A minibinder against bacterial dihydrofolate reductase

An arginine on a surface loop, next in the chain to a phenylalanine, gave this site on bacterial dihydrofolate reductase a positive charge beside a nonpolar patch. All structures and outcomes described here were computed, with effects on binding inferred from models of the complex rather than measured.

Target sequence: MIGLVWAQASNGVIGRDGTLPWHLPEDLKHFRTLTAGTTVLMGRRTWESLPPRFRPLPGRRNLVLSRSQQEGVETFPDLRQALAVASGDVWVIGGAAVYQAALPFADRIVVTEIREAFEGDTRAPELRRPPDSVGDWQESSTGLHYRFLNWDGHSAEKAP

Starting binder sequence: MTPLERRMARVDRVIDASPPGEDDAILERLYAEFRRANAGDPRAVLRAAQYVDLQRVFPRPGA

This is the structural model for those sequences.
Amino acid sequence: MIGLVWAQASNGVIGRDGTLPWHLPEDLKHFRTLTAGTTVLMGRRTWESLPPRFRPLPGRRNLVLSRSQQEGVETFPDLRQALAVASGDVWVIGGAAVYQAALPFADRIVVTEIREAFEGDTRAPELRRPPDSVGDWQESSTGLHYRFLNWDGHSAEKAP
Amino acid sequence: MTPLERRMARVDRVIDASPPGEDDAILERLYAEFRRANAGDPRAVLRAAQYVDLQRVFPRPGA
Repeated sequence: MIGLVWAQASNGVIGRDGTLPWHLPEDLKHFRTLTAGTTVLMGRRTWESLPPRFRPLPGRRNLVLSRSQQEGVETFPDLRQALAVASGDVWVIGGAAVYQAALPFADRIVVTEIREAFEGDTRAPELRRPPDSVGDWQESSTGLHYRFLNWDGHSAEKAP
Repeated sequence: MTPLERRMARVDRVIDASPPGEDDAILERLYAEFRRANAGDPRAVLRAAQYVDLQRVFPRPGA
């Protein structure tokens, strides 16, 4: 199974200056639970955004897409080579270019929708169809509002 | 090193030197200190809060 996972603001933002523009601990817990014991696949910028103590993310196999080798992690020049060595469930965890490249291969897409808007420099890929399931709105301990969206089956390709 | 990188390193050292089970109190105290000292830099304060979350969600490697 190949899945994509991200959180996005209401205006489509997923990042700012290589990090998340929000404080949402419930989403990090959701991410940990979703990806525990699996393989996570990311671009070089996402890998570099992880603090050294959490690089690689513990308890999962880390794969990095980069044209140059990255010290201390399995590195591949493109998505197909990384997917060829992965076994079991694979979760693409960012960034925007890697999400876009992985859309045709996705069996699942899991999105945390944040009701609030944020300034940012990186946006989610546009999806061609609505989610198959929509969770209820929840309030974070930080005051933000969020819900989980899920696409199952064939990939949700970029909107026309 | 940036102030945030110095903070991350300090948090790591204090956590690693402390008995297991004190992590939440240590993280809250060090975050409160950083937030007070850096109130004029909301992005650094945000990143410090996110680092607390990482420490809580991915606890130090088992002994």

The 63-residue binder laid its third helix across the site. Phe58, just beyond that helix, nestled among the target's Arg32, Phe54, Leu57, Pro58 and Arg60, while Asp12 and Asp16 of the first helix paired with the target's Arg53. Each design mutated one binder residue and was compared with the parent sequence, meaning the best design up to that point.

1. I15T replaced a first-helix isoleucine that only grazed the target's Arg53. The variant was predicted to bind the target worse. Threonine donated or accepted a hydrogen bond at Arg53, but such bonds compete with water, and the smaller, polar side chain may have supported the binder's own packing less well. The parent sequence was retained.

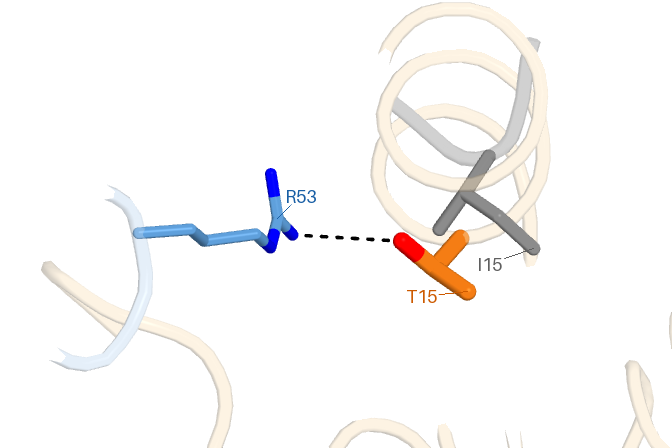
I15T beside the target's Arg53, with the old side chain in gray, the new one in orange and target residues in blue. These views use one predicted model apiece and draw its polar contacts as dashes; the text follows the consensus of the predictions, so the two can differ.

2. R60E reversed the charge of a binder loop arginine that brushed the target's Arg53. Following this mutation, the modelled complex showed impaired binding. Glutamate lightly touched the target's Pro58 and formed no salt bridge, while the binder's Pro61 settled against Arg53. These contacts did not account for the loss, and the mutation was dropped.

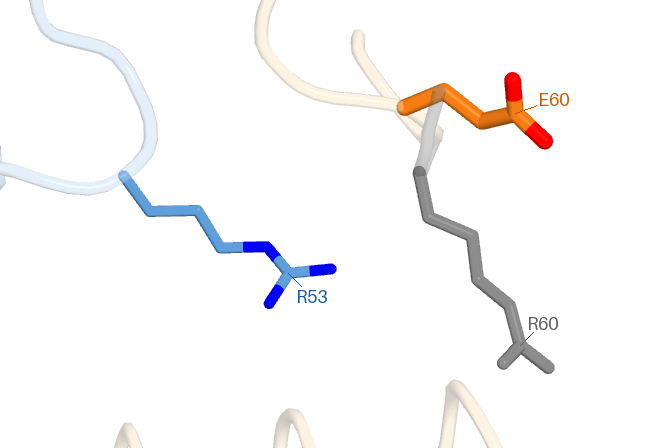
R60E and the target's Arg53.

3. L54R changed the third-helix leucine that packed against the target's Leu28, Pro51 and Phe54. It greatly weakened predicted binding, and the binder could no longer be placed reliably. The likely cause was a long, charged side chain in a hydrophobic hollow with no counter-charge. Leucine was kept.

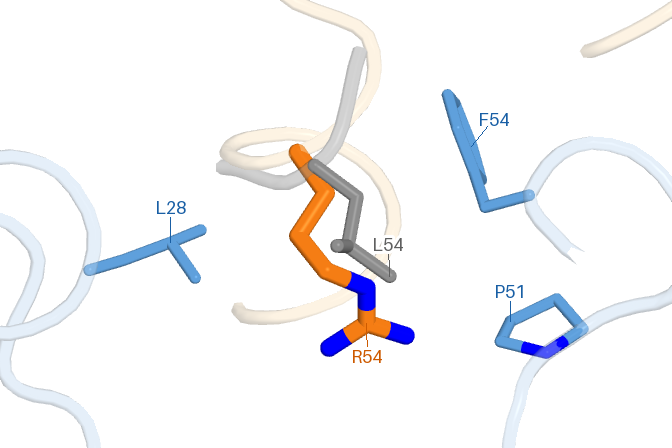
L54R laid onto the parent's pose, with the target's Leu28, Pro51 and Phe54.

4. M8L altered a first-helix methionine with no consistent target contact. The variant was expected to bind about as well as the parent sequence. Leucine just reached the target's Pro51, apparently too lightly for this exchange of nonpolar residues to matter, and it was not adopted.

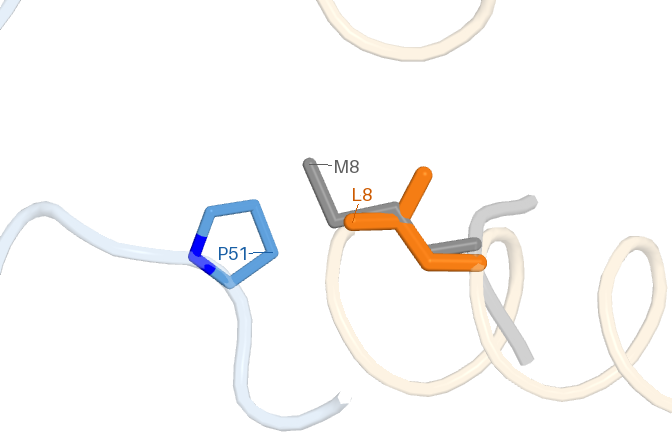
M8L and the target's Pro51.

5. D53V replaced a third-helix aspartate that hydrogen-bonded to the target's His23 and rested on Pro25. Following the mutation, computed binding was essentially unchanged. Valine packed against the target's His23, Pro25 and Leu28, so added nonpolar contact may have offset the lost hydrogen bond. The parent sequence stood.

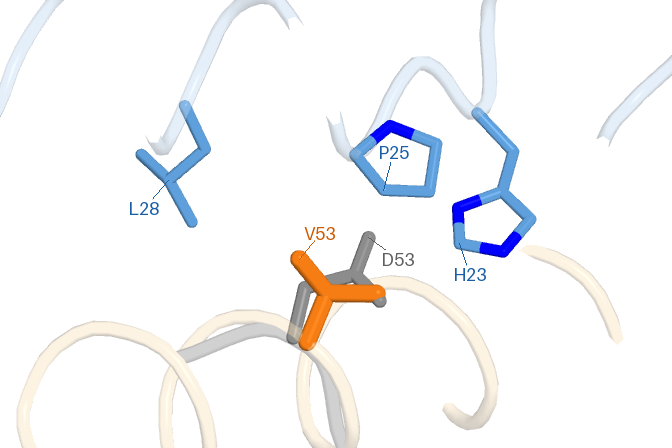
D53V with the target's His23, Pro25 and Leu28.

6. D53E lengthened the same aspartate, the partner of the target's His23 and Pro25, by one methylene group. It had no appreciable effect on predicted binding. Glutamate gave up the hydrogen bond, lay along the target's His23, Pro25 and Leu28, and formed a salt bridge with Lys29. This looked like another even trade, and aspartate stayed.

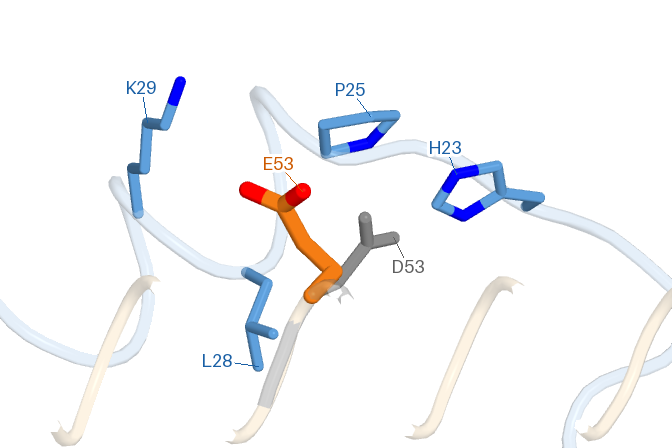
D53E with the target's His23, Pro25, Leu28 and Lys29.

7. R43F changed a third-helix arginine that formed a salt bridge with the target's Asp17 but also lay near the like-charged Arg16. The variant was predicted to bind about as well. Phenylalanine merely skimmed the target's Thr19, and removing an attraction and a repulsion together may have cancelled out. It was not carried forward.

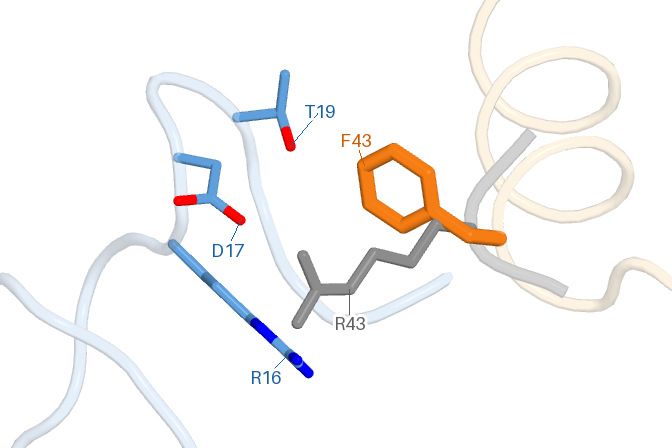
R43F with the target's Arg16, Asp17 and Thr19.

8. D12N neutralized a first-helix aspartate that packed and formed a salt bridge with the target's Arg53. The modelled complex showed much the same binding. Asparagine kept the packing and substituted a hydrogen bond, which suggested that this charge was dispensable with the binder's Asp16 nearby. The binder's Arg47 also bonded to the backbone of target Ser49, and its Gln50 met target His23. The parent sequence was unchanged.

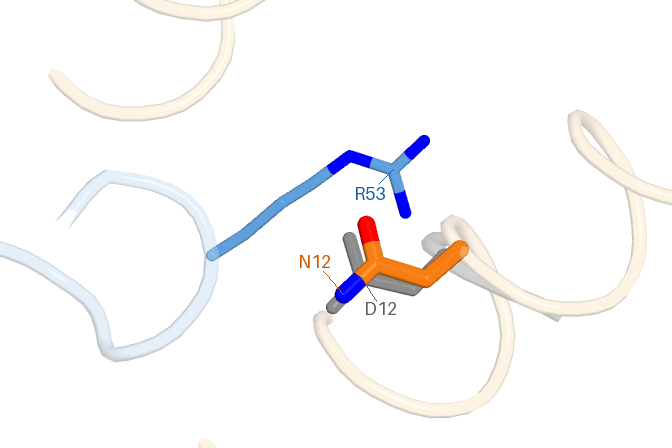
D12N and the target's Arg53.

9. Y51Q replaced a third-helix tyrosine that lay against the target's Pro51 and Phe54. It weakened predicted binding. Glutamine still touched Pro51 but lost Phe54, probably because a slender amide could not cover the nonpolar surface as a ring did. Tyrosine was retained.

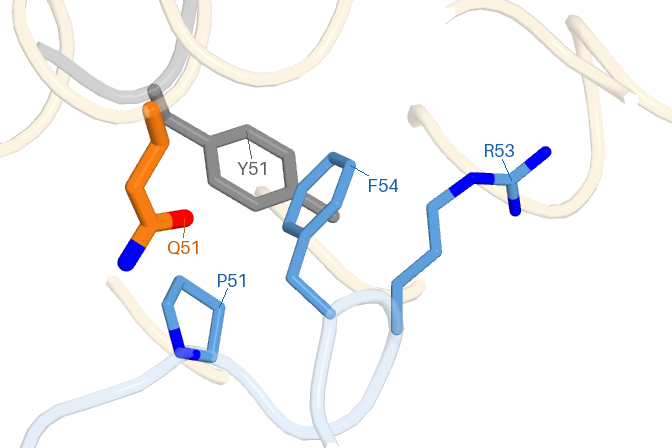
Y51Q with the target's Pro51, Arg53 and Phe54.

10. D53Y put a ring in place of the aspartate that contacted the target's His23 and Pro25. The variant was predicted to bind worse and was set aside. Tyrosine packed on both residues without the hydrogen bond, and the binder's Val57 lost touch with target Lys29. Unlike valine and glutamate, it gained no contact with target Leu28, and it may have been too bulky to sit well.

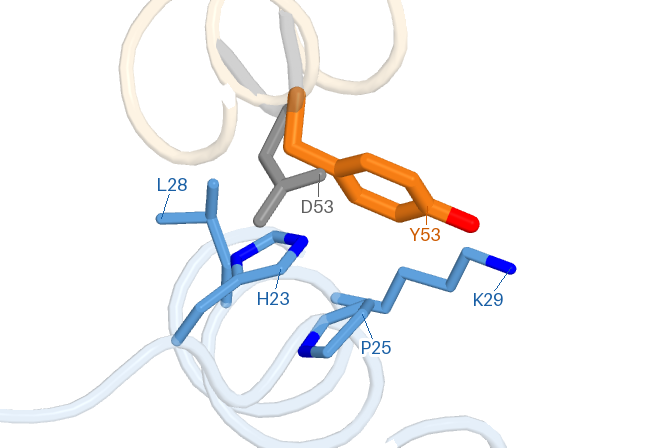
D53Y with the target's His23, Pro25, Leu28 and Lys29.

11. R6A shortened a first-helix arginine that had no persistent contact with the target. Following the mutation, the complex showed improved binding in the model, and this design became the parent sequence. Alanine made no steady contact either, although the binder's Gln50 now packed against target His23. Any benefit was presumably indirect, perhaps from alanine's preference for helices or from less positive charge near an arginine-rich site.

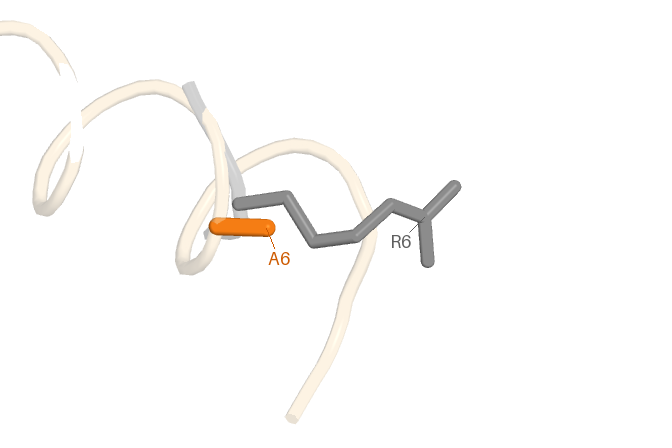
R6A, with no target residue close enough to be drawn.

12. L54M exchanged the leucine seated among the target's Leu28, Pro51 and Phe54 for another hydrophobic residue. It weakened predicted binding and was discarded. Methionine touched the same residues, while the binder's Gln50 slipped from target His23. Set beside the arginine result, this suggested that the hollow favored leucine's compact, branched shape as well as its nonpolar character.

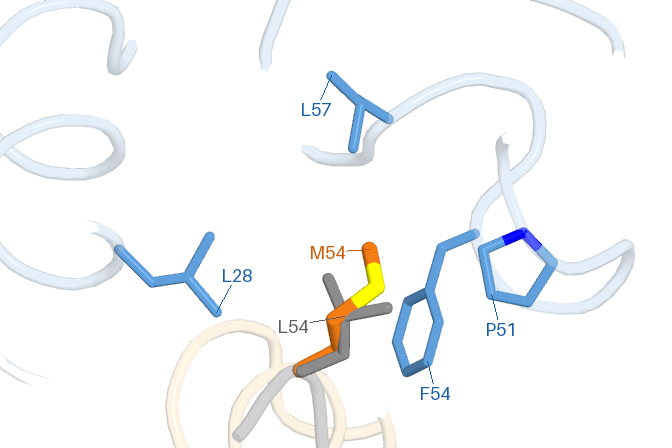
L54M with the target's Leu28, Pro51, Phe54 and Leu57.

13. S18A removed the hydroxyl from a binder loop serine with no lasting target contact. The variant was predicted to bind worse, so serine remained. Alanine likewise stayed clear of the target, but the binder's Arg60 approached the like-charged target Arg53, and its Gln50 left target His23. Serine may have helped to shape the loop after the first helix.

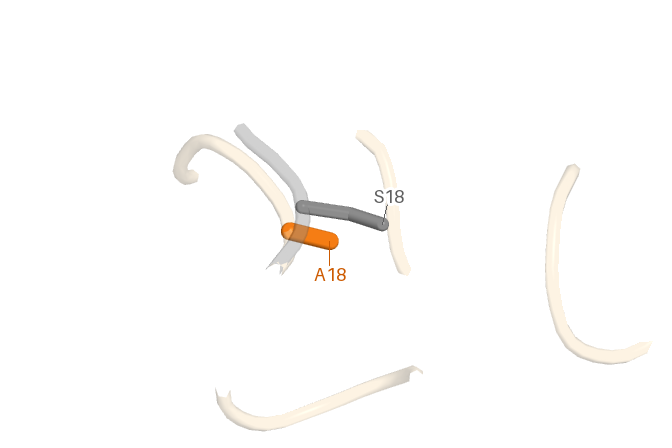
S18A, with no target residue near enough to be shown.

14. Q55H replaced a third-helix glutamine that packed against the target's Phe54. The modelled complex showed improved binding, and the mutation joined R6A in the parent sequence. Histidine packed on both Arg53 and Phe54 of the target, plausibly because a flat ring suited the neighboring guanidinium and phenyl groups. The contact between binder Gln50 and target His23 disappeared, so it was evidently not required for a gain.

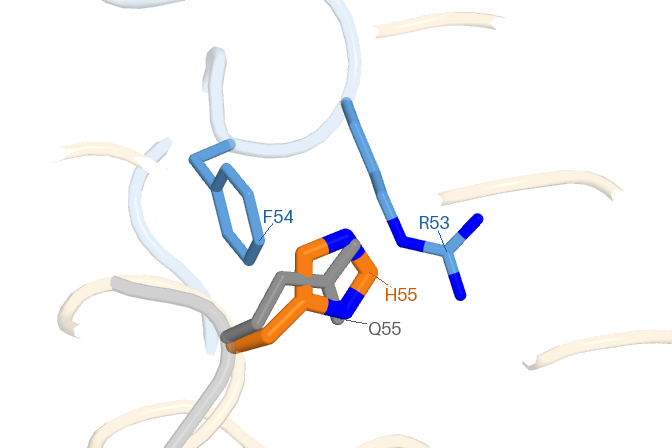
Q55H with the target's Arg53 and Phe54.

15. L54K substituted lysine for the leucine enclosed by the target's Leu28, Pro51 and Phe54. It sharply weakened predicted binding and left no dependable model of the complex. As with arginine, the cost of taking a charge out of water was the probable reason. Leucine was again kept.

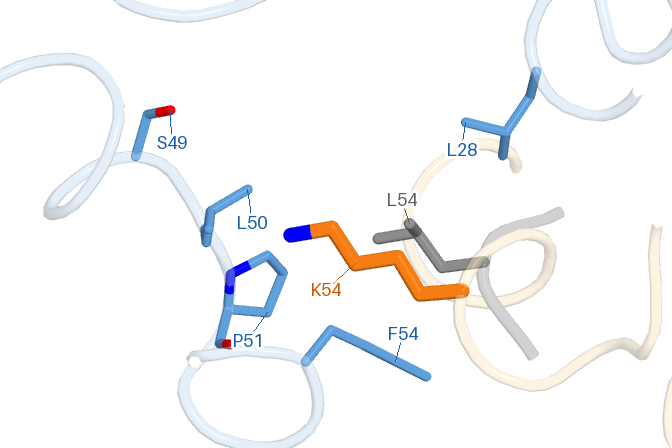
L54K laid onto the parent's pose, with the target's Leu28, Ser49, Leu50, Pro51 and Phe54.

16. R7F changed another first-helix arginine with no regular target contact. The variant was predicted to bind better and became the parent sequence. Phenylalanine formed no steady contact with the target, and the binder's Met8 lost a contact with target Pro51, so the interface offered no explanation. Like R6A, the mutation removed a positive charge, which may have helped from a distance.

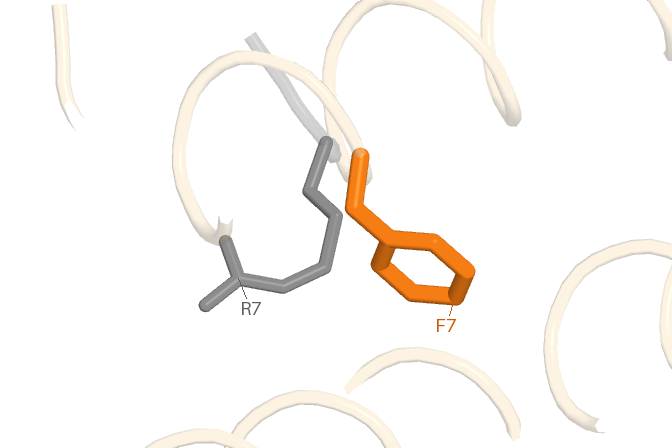
R7F, with no target residue within drawing range.

17. H55D replaced the histidine that lay on the target's Arg53 and Phe54. Following the mutation, computed binding was severely impaired. Aspartate formed a salt bridge with Arg53 and still touched Phe54, while the binder's Val57 lost target Lys29. The ion pair apparently could not repay the cost of a short carboxylate against an aromatic face, where neutral glutamine and histidine had both fared better. Histidine was retained.

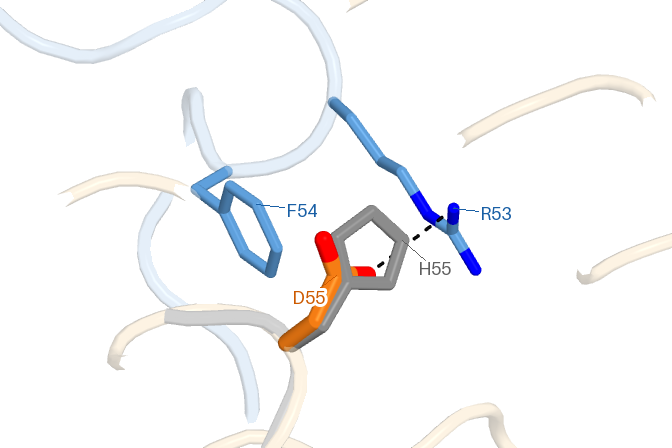
H55D with the target's Arg53 and Phe54.

18. R60D introduced a short acid at the binder loop arginine that skimmed the target's Arg53. It weakened predicted binding and was not kept. Aspartate found no consistent partner, the binder's Pro61 moved onto target Arg53, and its Phe58 lost a contact with target Phe31. Since glutamate had also shifted Pro61, either acid may have rearranged the binder's tail unfavorably.

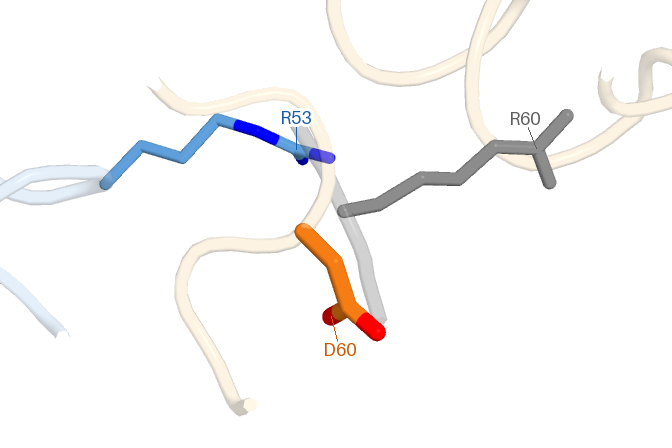
R60D and the target's Arg53.

19. D16E extended a first-helix aspartate that formed a salt bridge with the target's Arg53. The variant was expected to bind about as well. Glutamate only brushed Arg53, which implied that the bridge had contributed little while the binder's Asp12 remained. The parent sequence was retained.

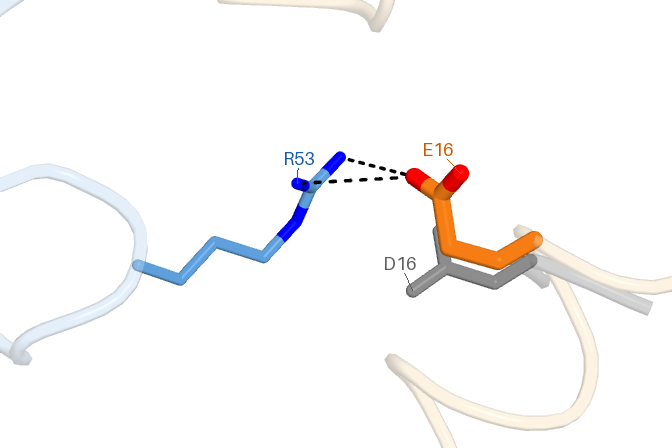
D16E and the target's Arg53.

The best design overall was R6A+R7F+Q55H. It was predicted to bind far better than the starting binder, with a confidently modelled interface, although only His55 of its new residues made steady contact with the target.

Final binder sequence: MTPLEAFMARVDRVIDASPPGEDDAILERLYAEFRRANAGDPRAVLRAAQYVDLHRVFPRPGA

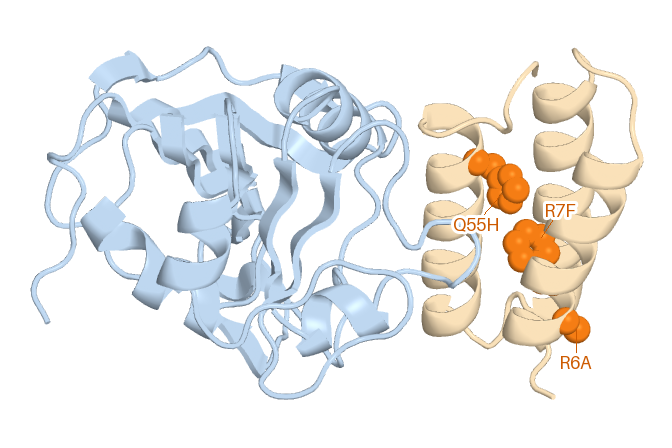
The final complex, with the target in pale blue, the binder in pale orange and the side chains that differ from the start as orange spheres.

The predictions favored a binder that covered the target's Leu28, Pro51 and Phe54 with well-fitting, uncharged side chains. On the binder, this meant leucine at 54, an aromatic ring at 51, and histidine at 55 spanning the target's Arg53 and Phe54. The binder's Leu46, Val57 and Phe58 extended the packing, and its Gln50 bonded to the backbone of the target's Leu20 and Trp22, but these positions were never varied.

The polar margins were more forgiving. Binder position 53 accepted aspartate, glutamate or valine, and the salt bridges from positions 12, 16 and 43 could each be given up singly at little predicted cost. Away from the interface, the models preferred alanine at 6 and phenylalanine at 7 over arginine, and serine over alanine at 18. They argued most strongly against a positive charge at 54 or aspartate at 55, and also against methionine at 54, glutamine at 51, tyrosine at 53, threonine at 15 and acids at 60. Close nonpolar and aromatic packing appeared to matter more at this site than additional hydrogen bonds or salt bridges.